Interviewer: The target is a PRC-barrel domain protein, and the binder is a 64-residue minibinder. How do the two fit together at the start?

Target: MSETGPPPTVFHMLERNIGRRIVAILDPAYGFEGTLVAVTRDPAGIWLSDADAIILRSTIAQPIPQVVSKEQRSEIFINLNSVQRIEVLHKGR

Starting design: NEEEEEELEELLKELLRLNLKKMHKFIRAMLKEGEMSVEQAVKFLRDFLRTYKKYIKIKRKRRQ

Backbone model:
Amino acid sequence: MSETGPPPTVFHMLERNIGRRIVAILDPAYGFEGTLVAVTRDPAGIWLSDADAIILRSTIAQPIPQVVSKEQRSEIFINLNSVQRIEVLHKGR
Amino acid sequence: NEEEEEELEELLKELLRLNLKKMHKFIRAMLKEGEMSVEQAVKFLRDFLRTYKKYIKIKRKRRQ
């Protein structure tokens, strides 16, 4: 049971996006991009594969995250209580 | 309890069967350090494996 974690609708949204690339922002300039492979509720978190730790920069000319530092990871677990926002990266089908 | 401990061992074996050695090592370490109870580990692994198996199914469909 999640005590102080995200609301149930966030977990449902994450589960519907299993297999997609996501970006999890932990603070204004730091986050991870990876493939969403698992979601848990206690501890509230996500497991990413083929993940990169990224440094993010947003400007008027570049409103999407711009990677300025990238380090390949095989898999990481991110506690959602440490995440400020999650972006699902959609591709045309 | 003994039922949860048996389930935990089965879930840990499932991690190894899926070649999830890093997760297996992580859970063993958290249990050793007392950062997770058996109950917490079982609950975590149920969620993890339920959703990870969804990923595997999606990945296999994409191969076809």

Designer: The binder lays its third helix across the target's strands and neighboring loops. Binder F44 rests against target T40, P43 and F77, and binder F48 against A38 and W47. Further along, the binder's Y52, Y55 and I58 cover a patch formed by the target's V37, G19 and I18.

Binder D47 and T51 hydrogen-bond to the target backbone, while binder R50 and K54 form salt bridges with target E15, and K43 with target D42. From the second helix, K22 and M23 reach target S74 and W47. However believable they seem, all the structures and binding effects here are computed, not measured.

Interviewer: What happens with the replacements F44→M/Y52→D?

Designer: Predicted binding is far weaker, and the variant has no reliable placement on the target. Methionine removes the ring lying against target T40, P43 and F77, while aspartate puts a charge where tyrosine covered target V37. Either could be costly.

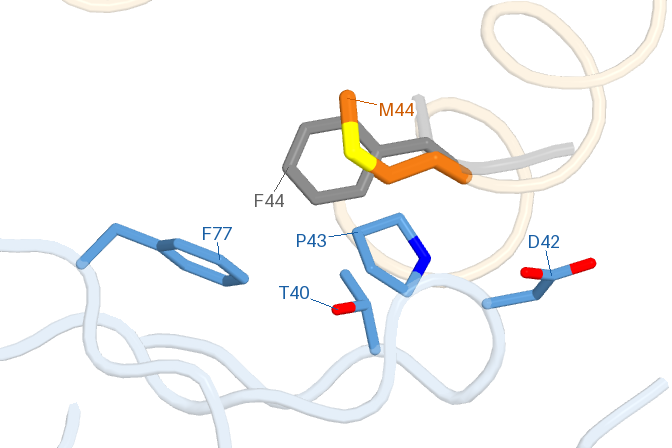
F44→M overlaid on the earlier pose near target T40, P43 and F77, with the old side chain gray, the new one orange and target residues blue. The close-ups each come from a single predicted structure, whose polar contacts are dashed; the text counts only contacts that most of the models share.

Interviewer: And F48→M/Y55→F?

Designer: Predicted affinity falls. Binder M48 still reaches target A38 but loses W47, plausibly for want of a broad aromatic face. F55 keeps the tyrosine's contacts with target I18, G19 and V37, though the missing hydroxyl could also matter.

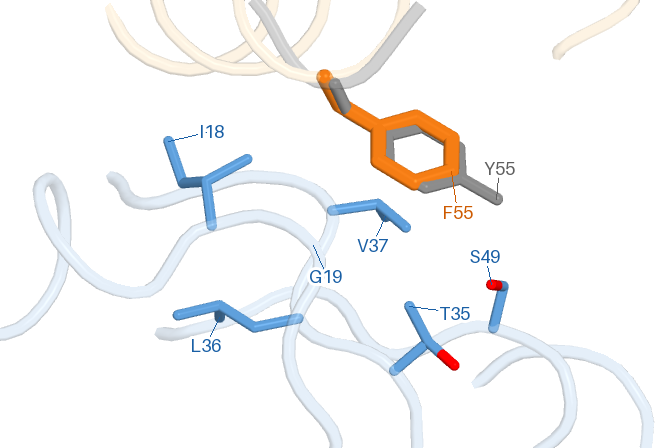
Y55→F beside target I18, G19 and V37.

Interviewer: How does T51→M/Y55→K fare?

Designer: It is computed to be very unfavorable, and no dependable pose emerges. Methionine cannot reproduce the threonine's hydrogen bond to the backbone of target V39, and lysine brings a charge to the nonpolar patch around target I18 and V37. Both may contribute.

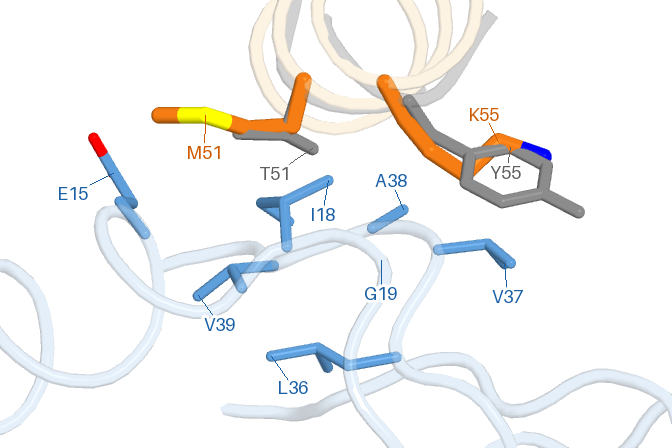
T51→M/Y55→K overlaid on the earlier pose near target I18, V37 and V39.

Interviewer: What about M23→A/F44→Y?

Designer: Predicted affinity rises, and this becomes the best design so far. Binder Y44 stays against target T40 and P43, trades F77 for D42, and hydrogen-bonds to W47 through its new hydroxyl. The smaller A23 still touches target W47.

Elsewhere, binder F26 now meets target W47 and F77, and binder F48 reaches T40. The alanine may make room for closer packing, but its share cannot be separated from the tyrosine's.

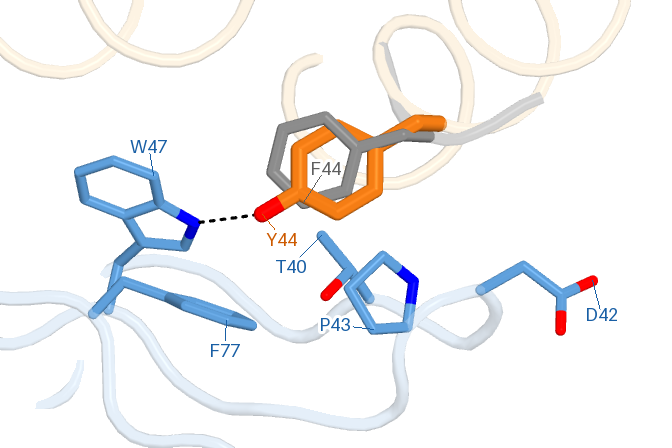
F44→Y among target T40, D42, P43, W47 and F77.

Interviewer: With those carried forward, what does F26→Q/R46→K do?

Designer: It is predicted to be very harmful, leaving the binder's position uncertain. Binder R46 had no consistent partner on the target, so I suspect position 26, where a polar amide replaces a ring nestled against target W47 and F77.

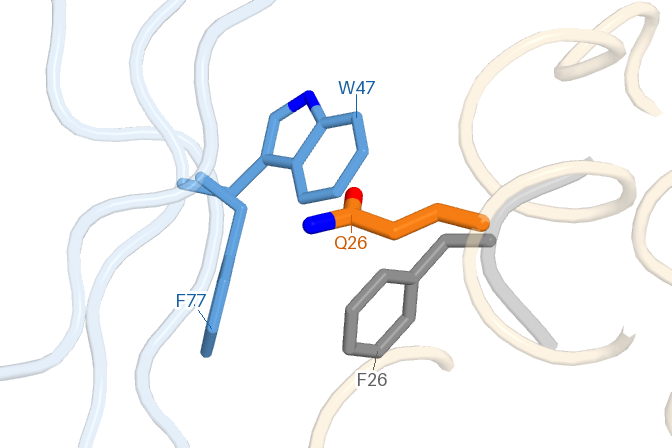
F26→Q beside target W47 and F77.

Interviewer: And Y52→I/R62→K?

Designer: Predicted affinity falls steeply, with no trustworthy complex to inspect. Isoleucine is hydrophobic, but its short, branched shape may not cover target V37 as tyrosine does. Binder R62 also hydrogen-bonded to the backbone of target G19, despite lying near the positive R93, and lysine may not keep that bond.

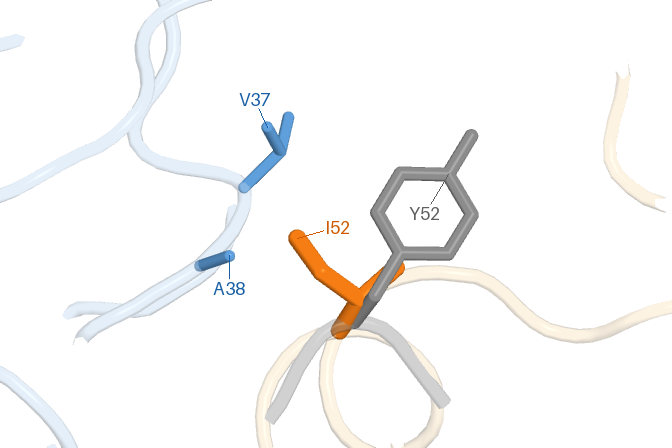
Y52→I overlaid on the earlier pose near target V37 and A38.

Interviewer: What comes of L8→M/I56→L?

Designer: Predicted binding is stronger, so both replacements stay in the best design so far. Neither position makes lasting contact with the target, before or after, so the interface doesn't explain it. Better packing or helix stability within the binder is one possibility.

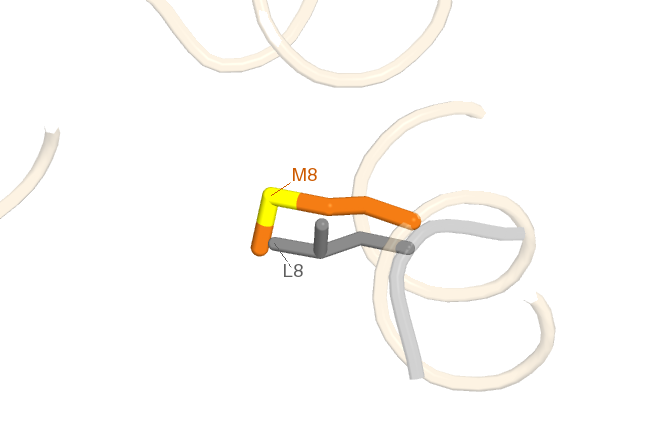
L8→M, with no target residue close enough to be drawn.

Interviewer: How about F26→M/M36→Q?

Designer: That pair is computed to be unfavorable. Binder M26 still meets target W47 and F77, and the loop residue Q36 only grazes target D42 and P43, as methionine did. Binder K54 switches from a backbone hydrogen bond with target E15 to a salt bridge. Perhaps a flexible chain suits the target's aromatic pair less well than a flat ring.

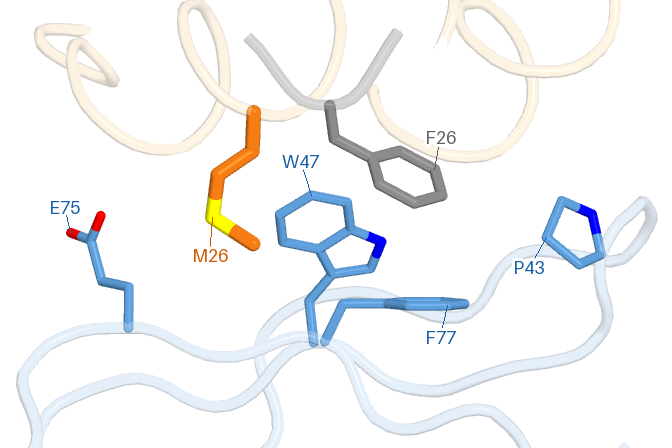
F26→M near target W47 and F77.

Interviewer: What is the result of Y44→T/Y55→I?

Designer: Much weaker predicted binding, and no settled pose. Both tyrosines become short, branched residues that suit helices less well. Threonine is probably too short to keep the hydrogen bond to target W47, and isoleucine offers no flat face to lay over target G19.

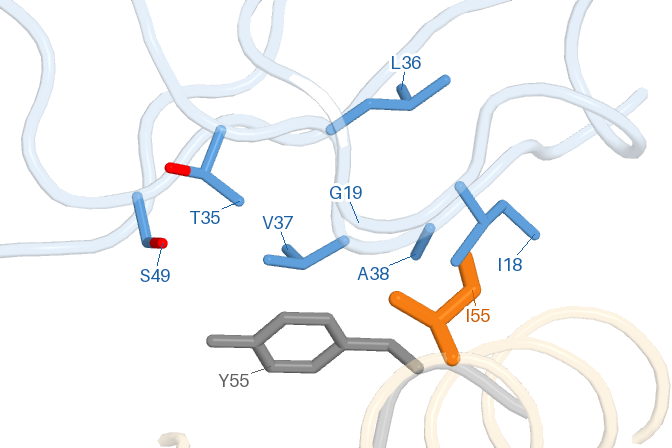
Y55→I overlaid on the earlier pose near target I18, G19 and V37.

Interviewer: And L20→Y/K22→R?

Designer: Predicted affinity falls, although the interface gains contacts. Binder L20, in a loop, only brushed target E75, whereas tyrosine lies against V37, W47 and E75. Binder residue 22 leaves target S74 to touch W47 and hydrogen-bond to the E75 backbone, and binder Y44 picks up target F77. These gains don't account for the result, though the added bulk might strain the loop.

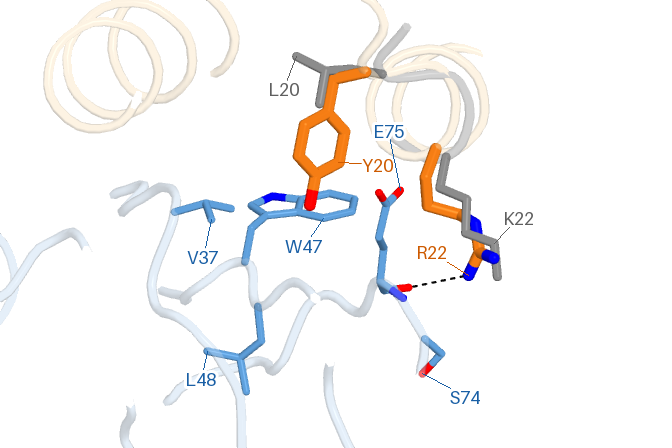
L20→Y/K22→R near target V37, W47, S74 and E75.

Interviewer: What does R50→Q/I58→M give?

Designer: A large drop in predicted affinity. Binder M58 touches target I18 just as isoleucine did, but the neutral Q50 loses the salt bridge to target E15. That loss is the likelier cause, even though it also removes a positive charge from beside target R41.

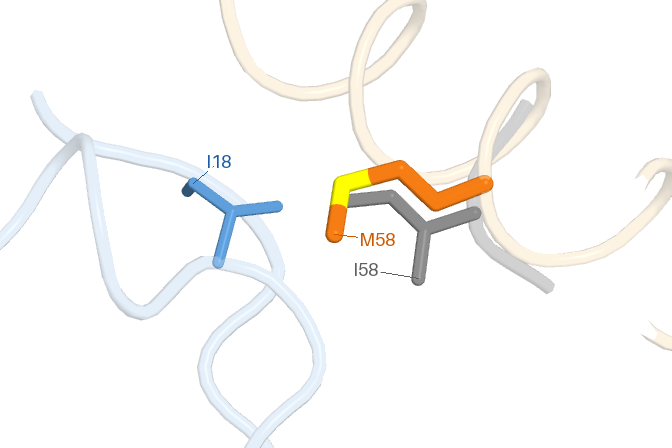
I58→M beside target I18.

Interviewer: How does Y44→F/D47→Y turn out?

Designer: It is predicted to be harmful. Binder F44 keeps target T40 and P43 but loses D42 and the hydrogen bond to W47. Binder Y47 spreads over target E15, V39, T40 and R41 and hydrogen-bonds to E15, giving up the aspartate's bond to the R41 backbone.

Binder K22 gains a bond to the target's E75 backbone, binder Y52 reaches A38, and binder R50 no longer sits near R41. I infer that the original hydrogen bonds are worth more than these gains.

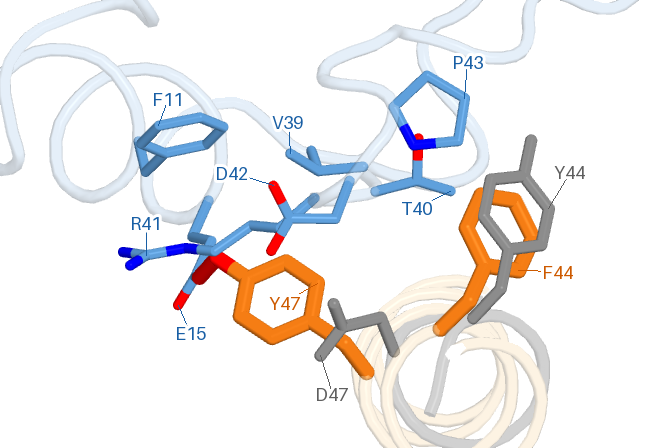
Y44→F/D47→Y near target E15, T40, R41 and P43.

Interviewer: And F26→W/R50→K?

Designer: Predicted binding is weaker. Tryptophan keeps target W47 and F77 and extends to P43, while lysine, though still positive, loses the salt bridge to target E15. Glutamine lost it too, suggesting that it takes arginine's reach and forked tip. The larger ring may carry a cost of its own.

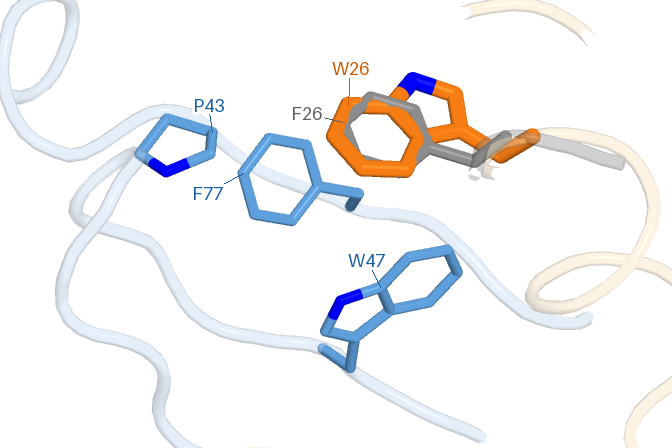
F26→W beside target P43, W47 and F77.

Interviewer: What about K22→G/Y55→A?

Designer: This variant is computed to be strongly unfavorable, and its docking is unresolved. Alanine strips away the ring covering target I18, G19 and V37. Glycine removes the side chain that met target S74 and may also loosen the binder's second helix.

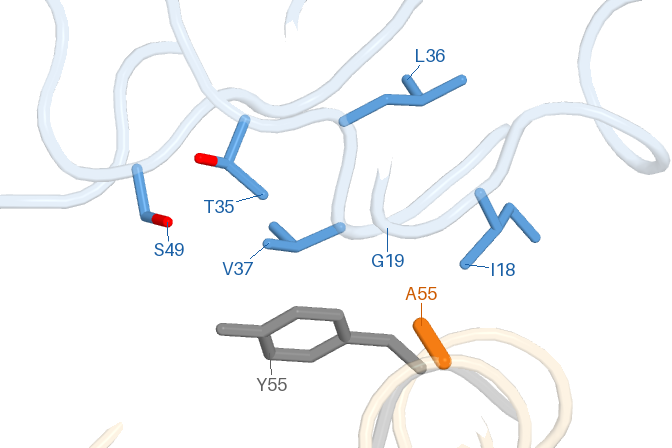
Y55→A overlaid on the earlier pose near target I18, G19 and V37.

Interviewer: How does F48→Y/R62→W compare?

Designer: Predicted affinity falls sharply, without a credible binding arrangement. Binder F48 sits against target A38, T40 and W47, where an added hydroxyl may find neither room nor a partner. Binder R62 has no persistent target contact in this comparison, but a bulky tryptophan there could still interfere.

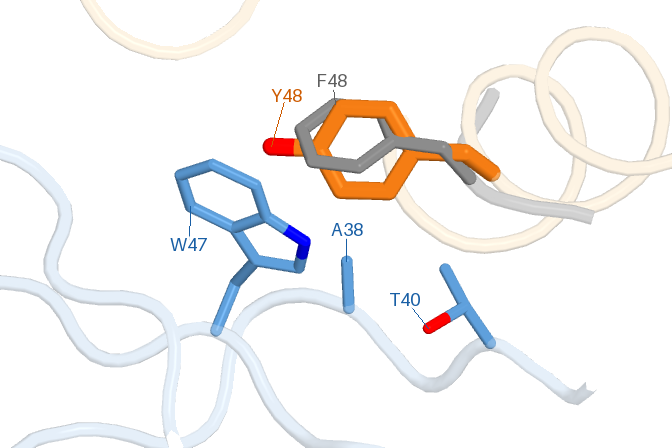
F48→Y overlaid on the earlier pose near target A38, T40 and W47.

Interviewer: And L20→G/V42→I?

Designer: These are predicted to be helpful, and both join the best design so far. Glycine gives up the leucine's faint contact with target E75, position 42 stays off the interface, and binder T51 loses a contact with target I18. None of that explains the gain. Glycine may let the loop turn more comfortably, or isoleucine may fill the binder's interior better.

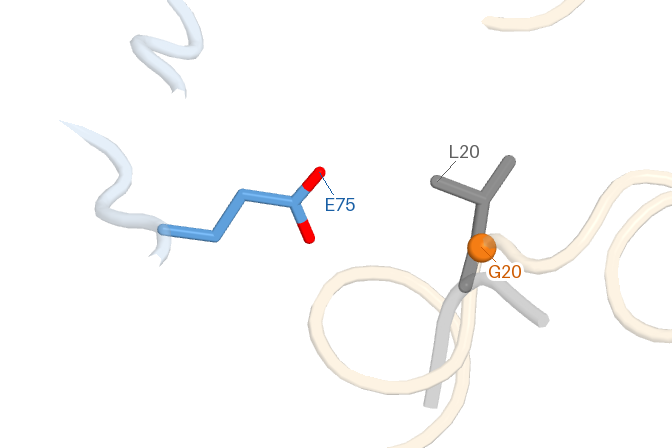
L20→G near target E75.

Interviewer: What happens with Y52→H/Y55→Q?

Designer: Predicted binding is much weaker, and the binder finds no convincing position. Both replacements put smaller, more polar side chains around target V37, and glutamine also faces target I18 and G19. They probably shield this nonpolar surface poorly.

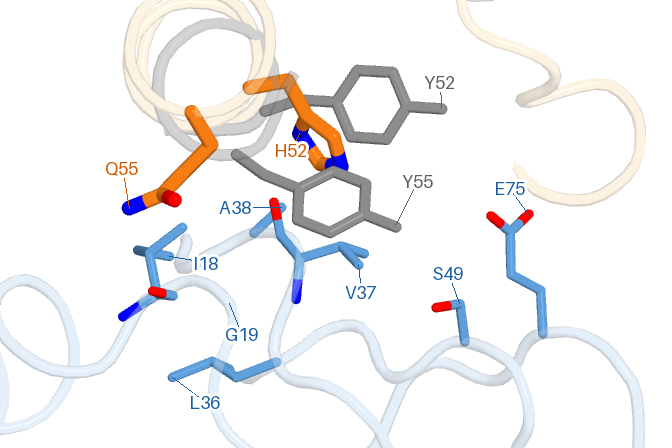
Y52→H/Y55→Q overlaid on the earlier pose near target I18, G19 and V37.

Interviewer: How about F26→Y/Y55→L?

Designer: The pair is predicted to be very harmful. Binder Y26 retains target W47 and F77, while L55 retains I18 and V37 but loses G19. Glycine has no side chain, so a flat ring can lie close against its backbone in a way leucine may not. The new hydroxyl at 26 could share the blame.

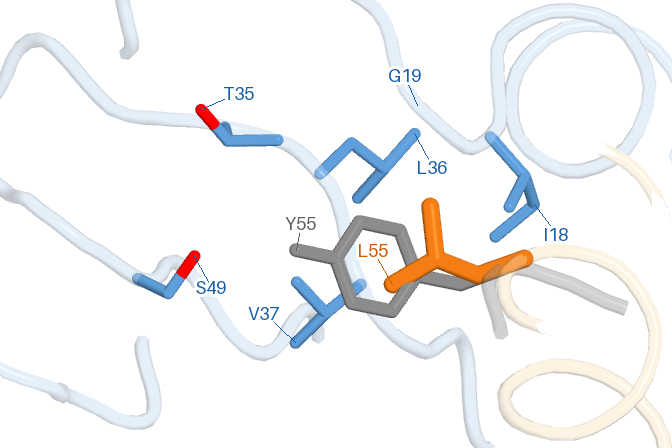
Y55→L beside target I18, G19 and V37.

Interviewer: And T51→F/R62→E?

Designer: Predicted affinity falls a long way. Binder F51 touches target E15, I18, A38 and V39, and binder Y55 gains T35, but the hydrogen bond to the V39 backbone is gone. Glutamate also loses the bond that R62 makes here to the backbone of target G19. Extra nonpolar contact apparently cannot make up for those losses.

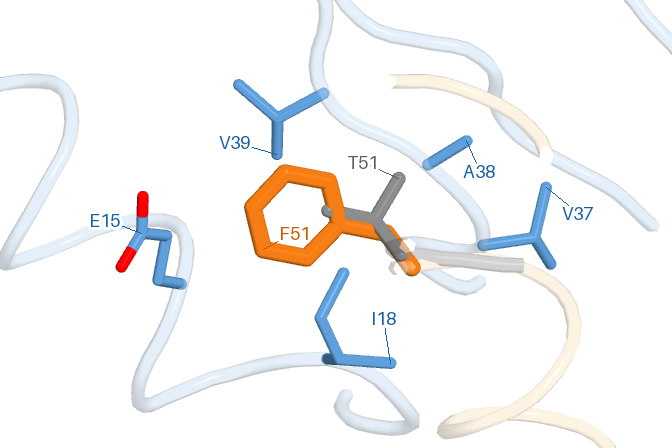
T51→F among target E15, I18, A38 and V39.

Interviewer: Which design is best overall?

Designer: The one combining L8→M/L20→G/M23→A/V42→I/F44→Y/I56→L. Its predicted binding is far stronger than the starting design's, and its interface is modelled with confidence.

Final design: NEEEEEEMEELLKELLRLNGKKAHKFIRAMLKEGEMSVEQAIKYLRDFLRTYKKYLKIKRKRRQ

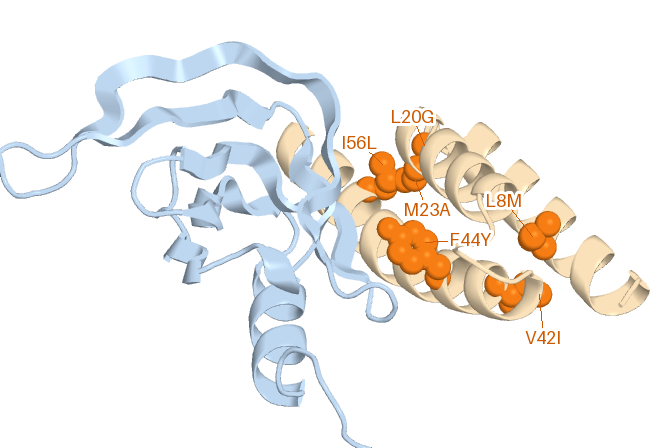
The final complex, with the target pale blue, the binder pale orange and side chains that differ from the start as orange spheres.

Interviewer: So what does this target want from a binder?

Designer: Every variant pairs two replacements, so preferences at single positions are inferences. The predictions favor aromatic coverage of two patches. Around target T40, P43, W47 and F77, that means binder phenylalanines at 26 and 48 and a tyrosine at 44 that hydrogen-bonds to W47, with a small alanine at 23 alongside. Over target I18, G19 and V37, it means tyrosines at 52 and 55, flanked by I58.

They also favor specific polar partners: binder D47 and T51 for the backbone of target R41 and V39, binder R50 for the E15 side chain, and, less consistently, binder R62 for the G19 backbone. Conservative replacements away from the interface and a glycine in the loop at 20 accompany predicted gains.

What the predictions argue against is replacing the interface rings with short, flexible or charged side chains, adding bulk at 20, or trading a well-placed hydrogen bond or salt bridge for a larger contact area.